# Side-chain swaps in a minibinder against a Trichinella DUF7041 protein

The starting design was an 80-residue helical minibinder that lay with its second and third helices against the target, a DUF7041 domain-containing protein from Trichinella.

Target sequence, possibly a single domain of the protein: METVAISVKLPPFWPHSPRLWFAQAEAQFALRHVSASLTKYYYVIASLPDSVAPDVDDLLEPAGDAPYETLKRRLLERYGESDDDRFNALMNSTRAGDTKPSQLLREMR

Starting binder sequence: SMEDKFEELIELAKQLGDKESVKHTRLAKKLYYKVVDEFNYLVRKGKADDEFKKNYQLGKDNISDDLDELREEFKAALAN

Folding the sequences together gives this model.
Amino acid sequence: METVAISVKLPPFWPHSPRLWFAQAEAQFALRHVSASLTKYYYVIASLPDSVAPDVDDLLEPAGDAPYETLKRRLLERYGESDDDRFNALMNSTRAGDTKPSQLLREMR
Amino acid sequence: SMEDKFEELIELAKQLGDKESVKHTRLAKKLYYKVVDEFNYLVRKGKADDEFKKNYQLGKDNISDDLDELREEFKAALAN
């Protein structure tokens, strides 16, 4: 039996800068020749803090042929808007559907 | 330095004739320095608090540990 325990060791996911976190994770995946979507998916799942788990509860079982890409997209959607992107989204409102500030004022009559 | 670690690993992979490891290590180096550049930008903009800097350093340390471990693996492979 040959042990191939090339283990990827990821830092805990950082909700405030997920783009950076994924870039560092992908550097480690490259170093360890980890290319399978399912394998990367499990490394990311294992790195999520409890506070993040509710945002991906529907993705805790991998589905389809690209579970890593699906999980990454979800995390970037929920956290990956940088502070600048989150600030811009806040200015546009995040109620039921995005509404520009001028449209919000009309709705508030 | 991280530059030295990446270059040493690339050289070891070349000595092994392991073209895939050369490609993957170069890709990892490129990604690492894009992260360094983005981190430095966020620091200049005042958007890097102490917890973010700590998490960045942890990610850097993990990559450094990977490079050290792979260096030893490649050296062992060259010895056999």

On binder helix 2, L27, A28, L31, V35 and E38 followed the target helix from L20 to L31, and H24 met the target's loop residue H33. On binder helix 3, E51, F52 and N55 gathered around target W14, while L58 rested on target P11. Further along, binder L67 and L70 covered target L31, and binder D66 and E69 formed salt bridges with target R32.

All structures and outcomes described here came from computational prediction, and no affinity was measured. Every swap was made in the binder, and each variant was built on the best design so far and compared with it.

## Around target L31 and W14

L9I left predicted affinity about the same. Binder L9, on helix 1, only grazed target L31, and isoleucine made no steady target contact. Elsewhere, binder N55 reached target P12 and binder D66 lost a hydrogen bond to target Q28. The starting design was retained.

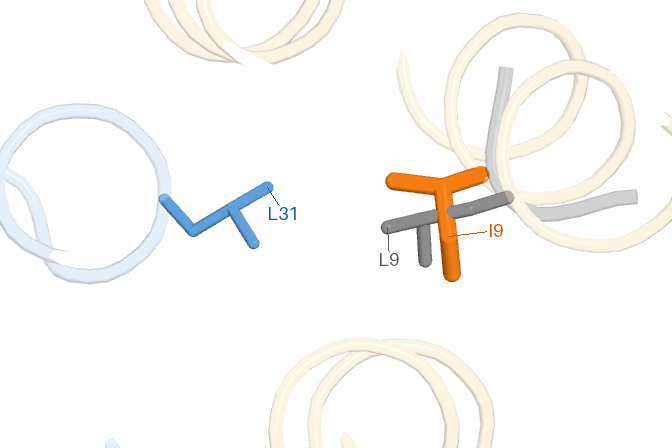
L9I near target L31, with the old side chain in gray, the new one in orange and the target in blue. In every panel, a dashed line is a polar contact in that particular model; the text counts only contacts that most of the models share.

L70Y performed on a par with the starting design in silico. On helix 3, leucine had lain against target L31, whereas tyrosine leaned on target R32. An aromatic ring can pack along an arginine side chain, so one useful contact may have replaced another. The swap was not kept.

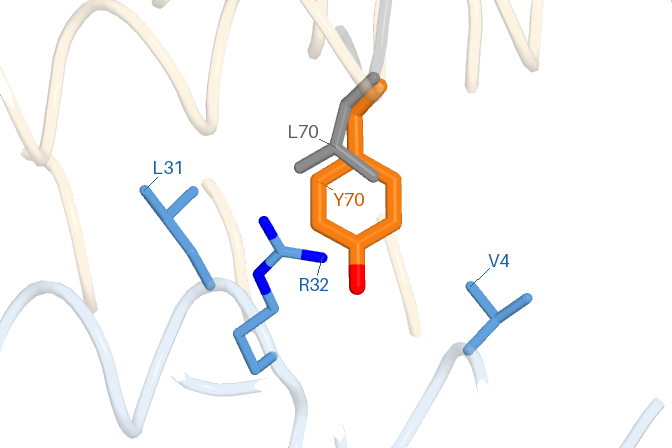
L70Y with target V4, L31 and R32, the old binder overlaid on the new pose.

With N55M, predicted affinity was again essentially unchanged. Methionine preserved this helix 3 position's packing against target W14 and extended it to target P12. A flexible nonpolar chain suits both rings chemically, but the added contact brought no evident advantage, and asparagine stayed.

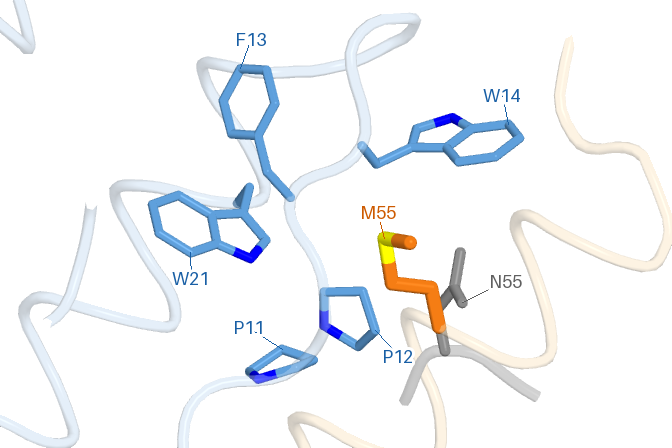
N55M beside target P11, P12, F13, W14 and W21.

A28F/Y56H underperformed the starting design in silico by a wide margin. Binder A28, on helix 2, had nestled against target A27 and L31, while binder Y56, on helix 3, had only brushed target Q24. The variant could not be placed reliably on the target, so its contacts were unknown. Phenylalanine plausibly overfilled the space occupied by alanine's methyl group, although the pair did not separate that effect from Y56H. Both swaps were discarded.

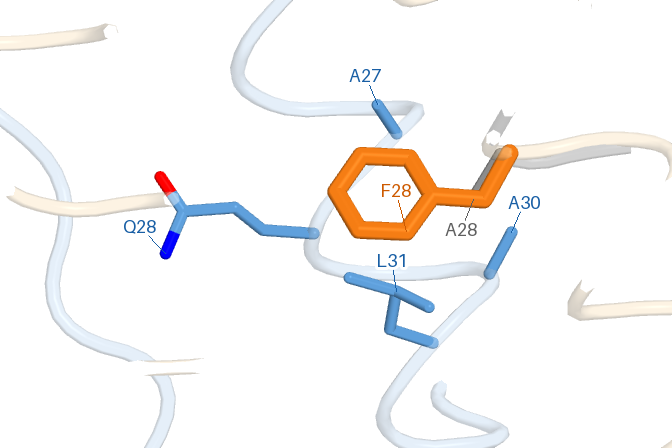
A28F overlaid on the earlier design's pose, with target A27, Q28, A30 and L31.

## Along the target helix and its flanking loops

E20Q made no appreciable difference to predicted affinity and was not adopted. Both glutamate and glutamine at this helix 2 position made only marginal contact with target H33, suggesting that the charge mattered little. Binder N55 lost its packing on target W14, and binder D66 its hydrogen bond to target Q28, without apparent cost.

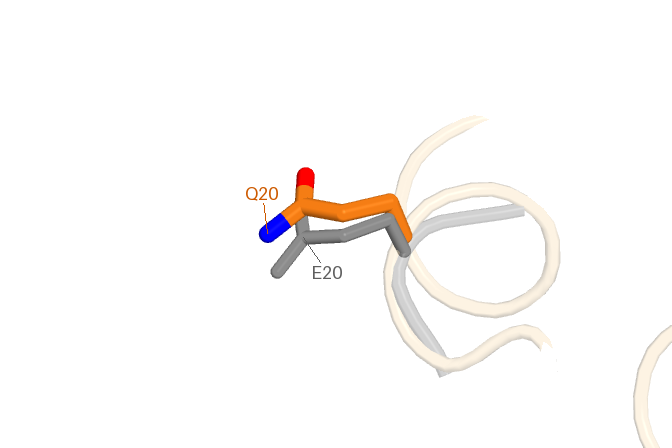
E20Q with the old binder overlaid on the new pose and no target residue near enough to draw.

V35L/K60T outperformed the starting design in silico and became the best design so far. At position 35 on helix 2, leucine met the same target residues as valine: L20, A23 and Q24. Neither lysine nor threonine at position 60 on helix 3 held a steady target contact. Binder I63 gained packing on target A27, while binder D66 lost its hydrogen bond to target Q28 and binder K34 approached the similarly charged target K72. The longer leucine may have filled the space between the helices more completely, but neither swap was tested alone, and both were carried forward.

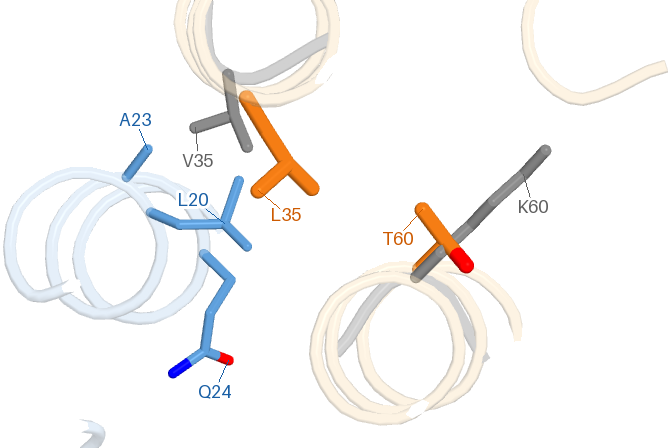
V35L/K60T with target L20, A23 and Q24, the old binder overlaid on the new pose.

N55H roughly matched the V35L/K60T design in silico. Histidine stayed against target W14 and added a hydrogen bond to target S17, while nearby binder F52 exchanged contact with target L20 for target H16. A hydrogen bond near the surface competes with water, which may explain the lack of gain. The swap was set aside.

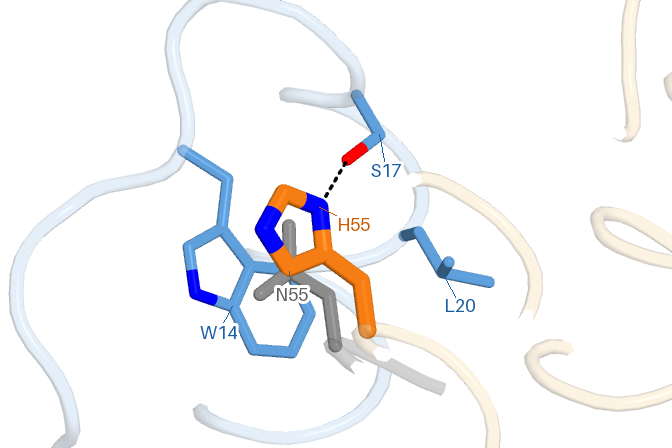
N55H with target W14, S17 and L20.

Predicted affinity also held level with Y32F. Either ring at this helix 2 position only skimmed target A27, so the tyrosine hydroxyl appeared to contribute little to the interface. Binder K34 no longer sat close to target K72, but separating these positive charges brought no clear benefit. Tyrosine was retained.

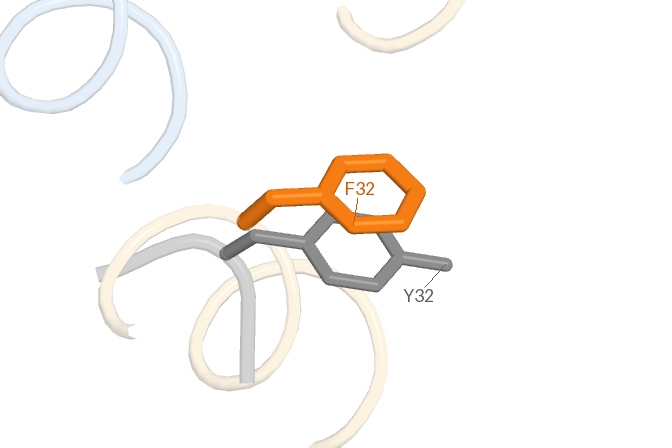
Y32F, with no target residue near enough to draw.

L31M/N55G gave much lower predicted affinity and was rejected. On helix 2, methionine lay against target E26 and A27 as leucine had, but glycine at position 55 kept only a faint contact with target W14. Binder E38 lost its packing on target R19, and binder Y41 its hydrogen bond to target E81. New contacts from binder H24 to target H33 and binder F39 to target L20 did not compensate. Glycine removes the side chain and tends to destabilize helices, making it a plausible cause, although L31M could have contributed.

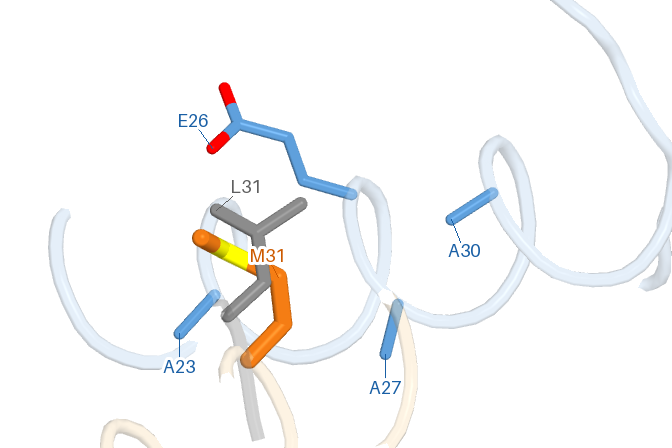
The binder's L31M swap with target A23, E26, A27 and A30.

## Target P11, R32 and H33

N62L raised predicted affinity and joined V35L/K60T in the best design so far. The helix 3 asparagine had initially hydrogen-bonded to the backbone of target K9, but by this stage it lay only loosely against target K9, P11, Q24 and Q28. Leucine settled onto target P11, while binder F52 lost contact with target L20. The gain probably came from replacing a poorly engaged amide with a nonpolar group suited to the proline ring.

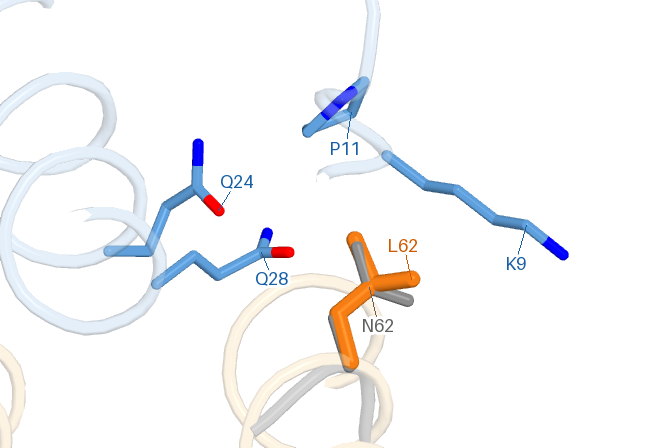
N62L among target K9, P11, Q24 and Q28.

H24M neither outperformed nor underperformed that design in silico. The helix 2 histidine had rested on target H33 and hydrogen-bonded to the backbone of target A30. Methionine packed against both, and binder E20 also closed onto target H33. The extra packing may have offset the lost hydrogen bond. Histidine remained in place.

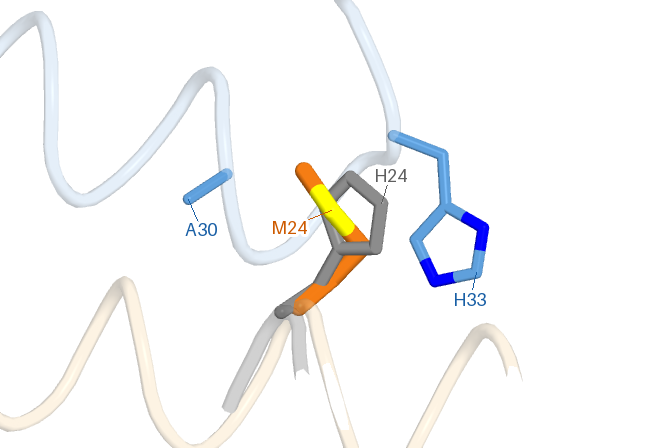
H24M beside target A30 and H33.

Predicted affinity was higher with D66V. Aspartate, on helix 3, had touched target L31 and formed a salt bridge with target R32, whereas valine packed against both. A nonpolar side chain likely suited the leucine and the arginine's hydrocarbon stem better than a carboxylate did, particularly with binder E69 still available to pair with the charge. The best design so far now carried V35L/K60T/N62L/D66V.

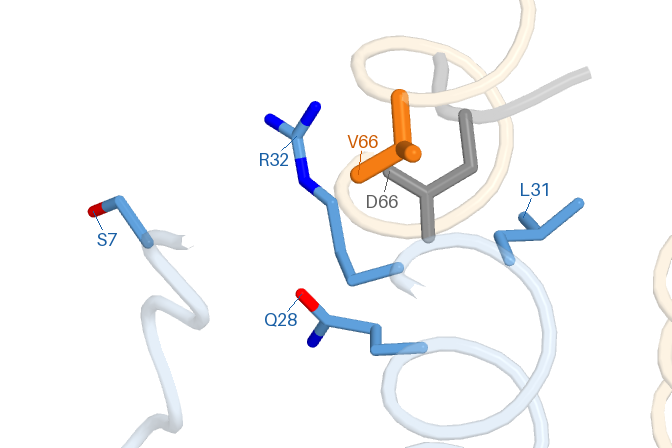
D66V with target S7, Q28, L31 and R32.

## The target loops around W14 and H33

T25I/N55Q produced no real shift in predicted affinity. Position 25 on helix 2 stayed at the fringe of target L31 with either side chain. Glutamine at position 55 kept the packing on target W14 and hydrogen-bonded to target S17, as histidine had done with a similar outcome. Neither swap was kept.

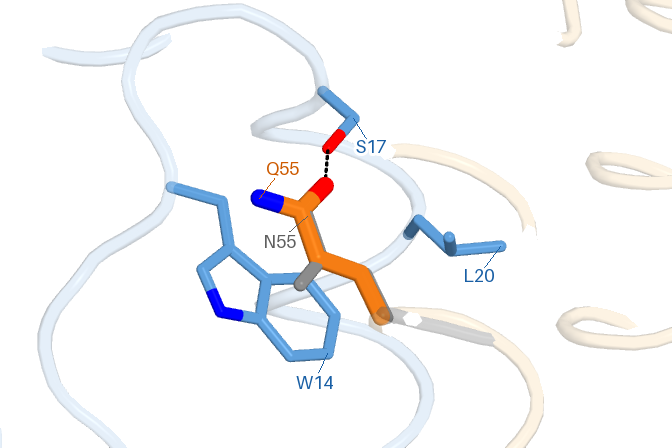
N55Q with target W14, S17 and L20, the old binder overlaid on the new pose.

E38K/N55W sharply underperformed the best design so far in silico and was dropped. Binder E38, on helix 2, had lain against target R19 and L20 and formed a salt bridge with target R86. Lysine kept only the contact with target L20. Tryptophan at position 55 spread beyond target W14 to P11, L20 and W21, and hydrogen-bonded to the backbone of target P12. The binder shifted on the target, altering the contacts of its H24, F52 and L62. A positive charge near target arginines, a ring large enough to displace the binder, or both could account for the loss.

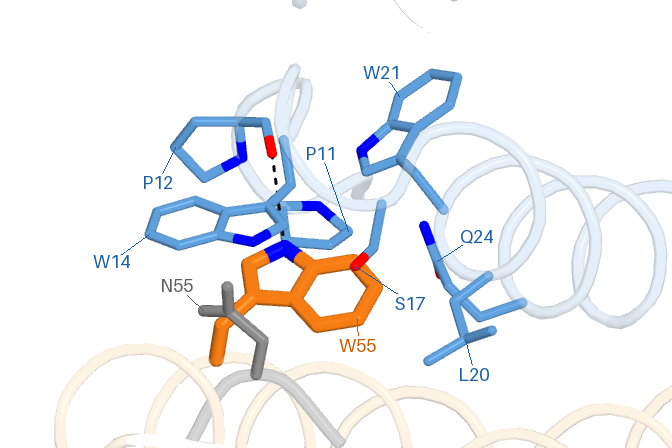
N55W among target P11, P12, W14, S17, L20, W21 and Q24.

H24F was about level with the best design so far in silico. Histidine had both packed against and hydrogen-bonded to target H33. Phenylalanine gave up that bond but covered target A30, H33 and S35. As with methionine, broader packing seemed to balance the missing polar interaction, and the swap was not adopted.

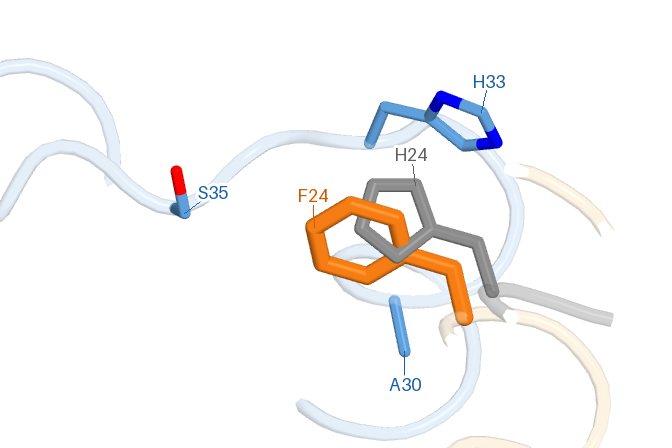
H24F beside target A30, H33 and S35.

L62W lowered predicted affinity substantially. Where leucine had rested on target P11, tryptophan also reached target K9, L10 and Q28. Binder V66 came away from target R32, binder F52 traded target H16 for L20, and binder K45 met target A89. These scattered changes suggested that the bulky ring disturbed the fit of helix 3 despite its wider contacts. Leucine was retained.

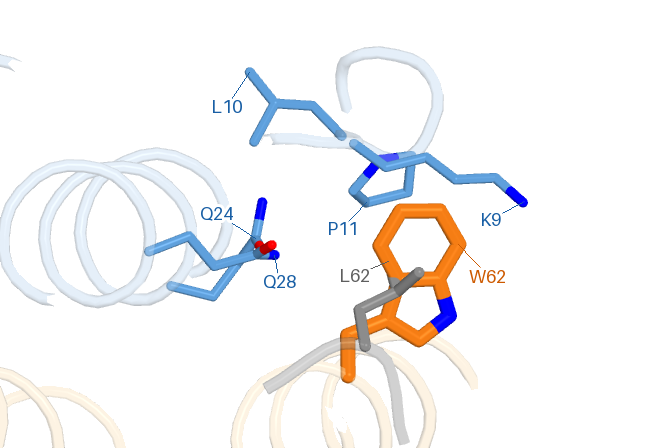
L62W with target K9, L10, P11, Q24 and Q28.

## The target helix from A27 to R32

F6Y/E20M underperformed in silico and was not carried forward. Position 6 on helix 1 only grazed target L31 before and after the swap, and position 20 remained similarly peripheral to target H33. The contacts did not explain the decline, and neither swap could be singled out.

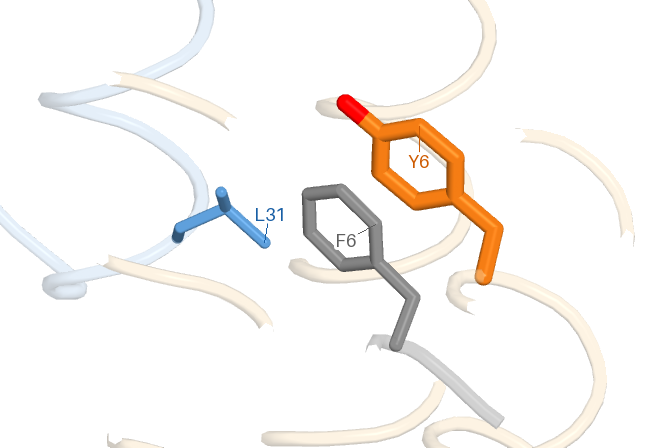
F6Y near target L31.

With A28L, predicted affinity was far lower. Alanine had fitted against target A27 and L31, and the leucine variant yielded no dependable binding arrangement. This single swap isolated position 28, as A28F/Y56H had not. Both results were consistent with the helices approaching too closely here to admit a large side chain, even a nonpolar one. Alanine stayed.

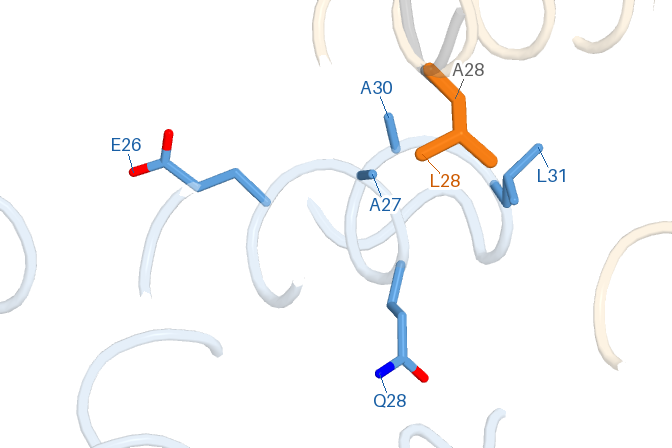
A28L overlaid on the earlier design's pose, with target E26, A27, Q28, A30 and L31.

E69D had little effect on predicted affinity and was not kept. The shorter acid on helix 3 preserved the salt bridge with target R32, so side-chain length appeared not to be critical. Binder K47 also gained a salt bridge with target E81, without evident benefit.

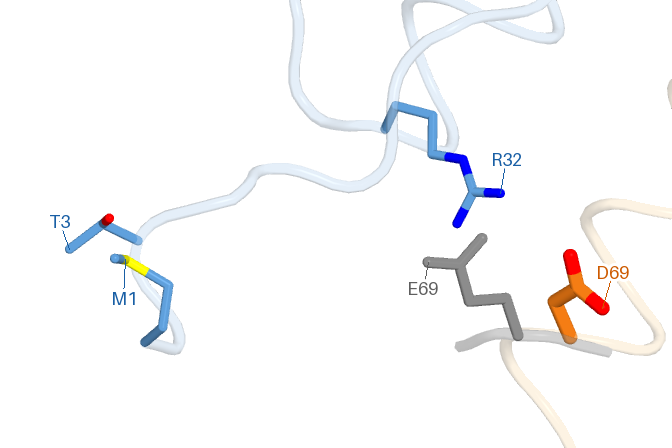
E69D with target M1, T3 and R32.

## The whole interface

The best design overall was V35L/K60T/N62L/D66V. It far outperformed the starting design in silico, and its interface was predicted with confidence.

Final binder sequence: SMEDKFEELIELAKQLGDKESVKHTRLAKKLYYKLVDEFNYLVRKGKADDEFKKNYQLGTDLISDVLDELREEFKAALAN

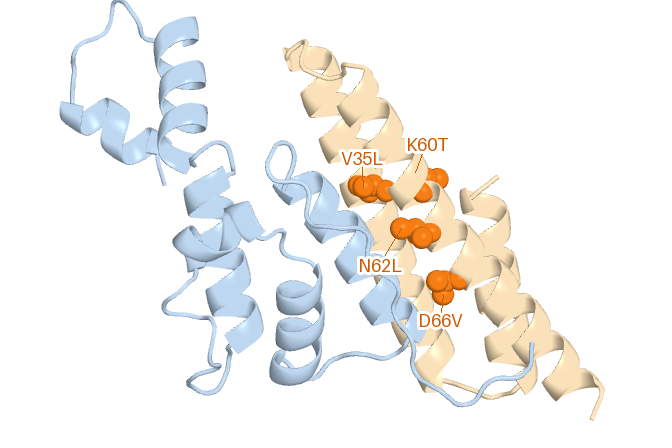
The final complex, with the target in pale blue, the binder in pale orange and the side chains that differ from the start as orange spheres.

The predictions favored a closely fitted, largely nonpolar face on binder helices 2 and 3. On helix 2, this meant a small alanine at position 28 against target A27 and L31, flanked by leucines at 27 and 31. Leucine at 35 covered target L20, A23 and Q24, although its benefit was seen only together with K60T. On helix 3, the clearest preferences were for moderately sized aliphatic side chains: leucine at 62 on target P11, and valine at 66 against target L31 and R32. Binder I63, L67 and L70 completed that surface.

Polar contacts bordered this face, with binder E38 paired to target R86, binder Y41 hydrogen-bonded to target E81, and either acid at binder position 69 paired to target R32. Binder position 24 accepted histidine, methionine or phenylalanine beside target H33, and position 55 accepted asparagine, methionine, histidine or glutamine beside target W14.

The predictions argued most directly against a large side chain at binder position 28 and tryptophan at 62. Glycine or tryptophan at 55 and charge reversal at 38 also looked unfavorable, though only in paired swaps, as did the combination F6Y/E20M. Added contacts often brought no gain, and higher predicted affinity appeared to depend on nonpolar side chains sized to the available space.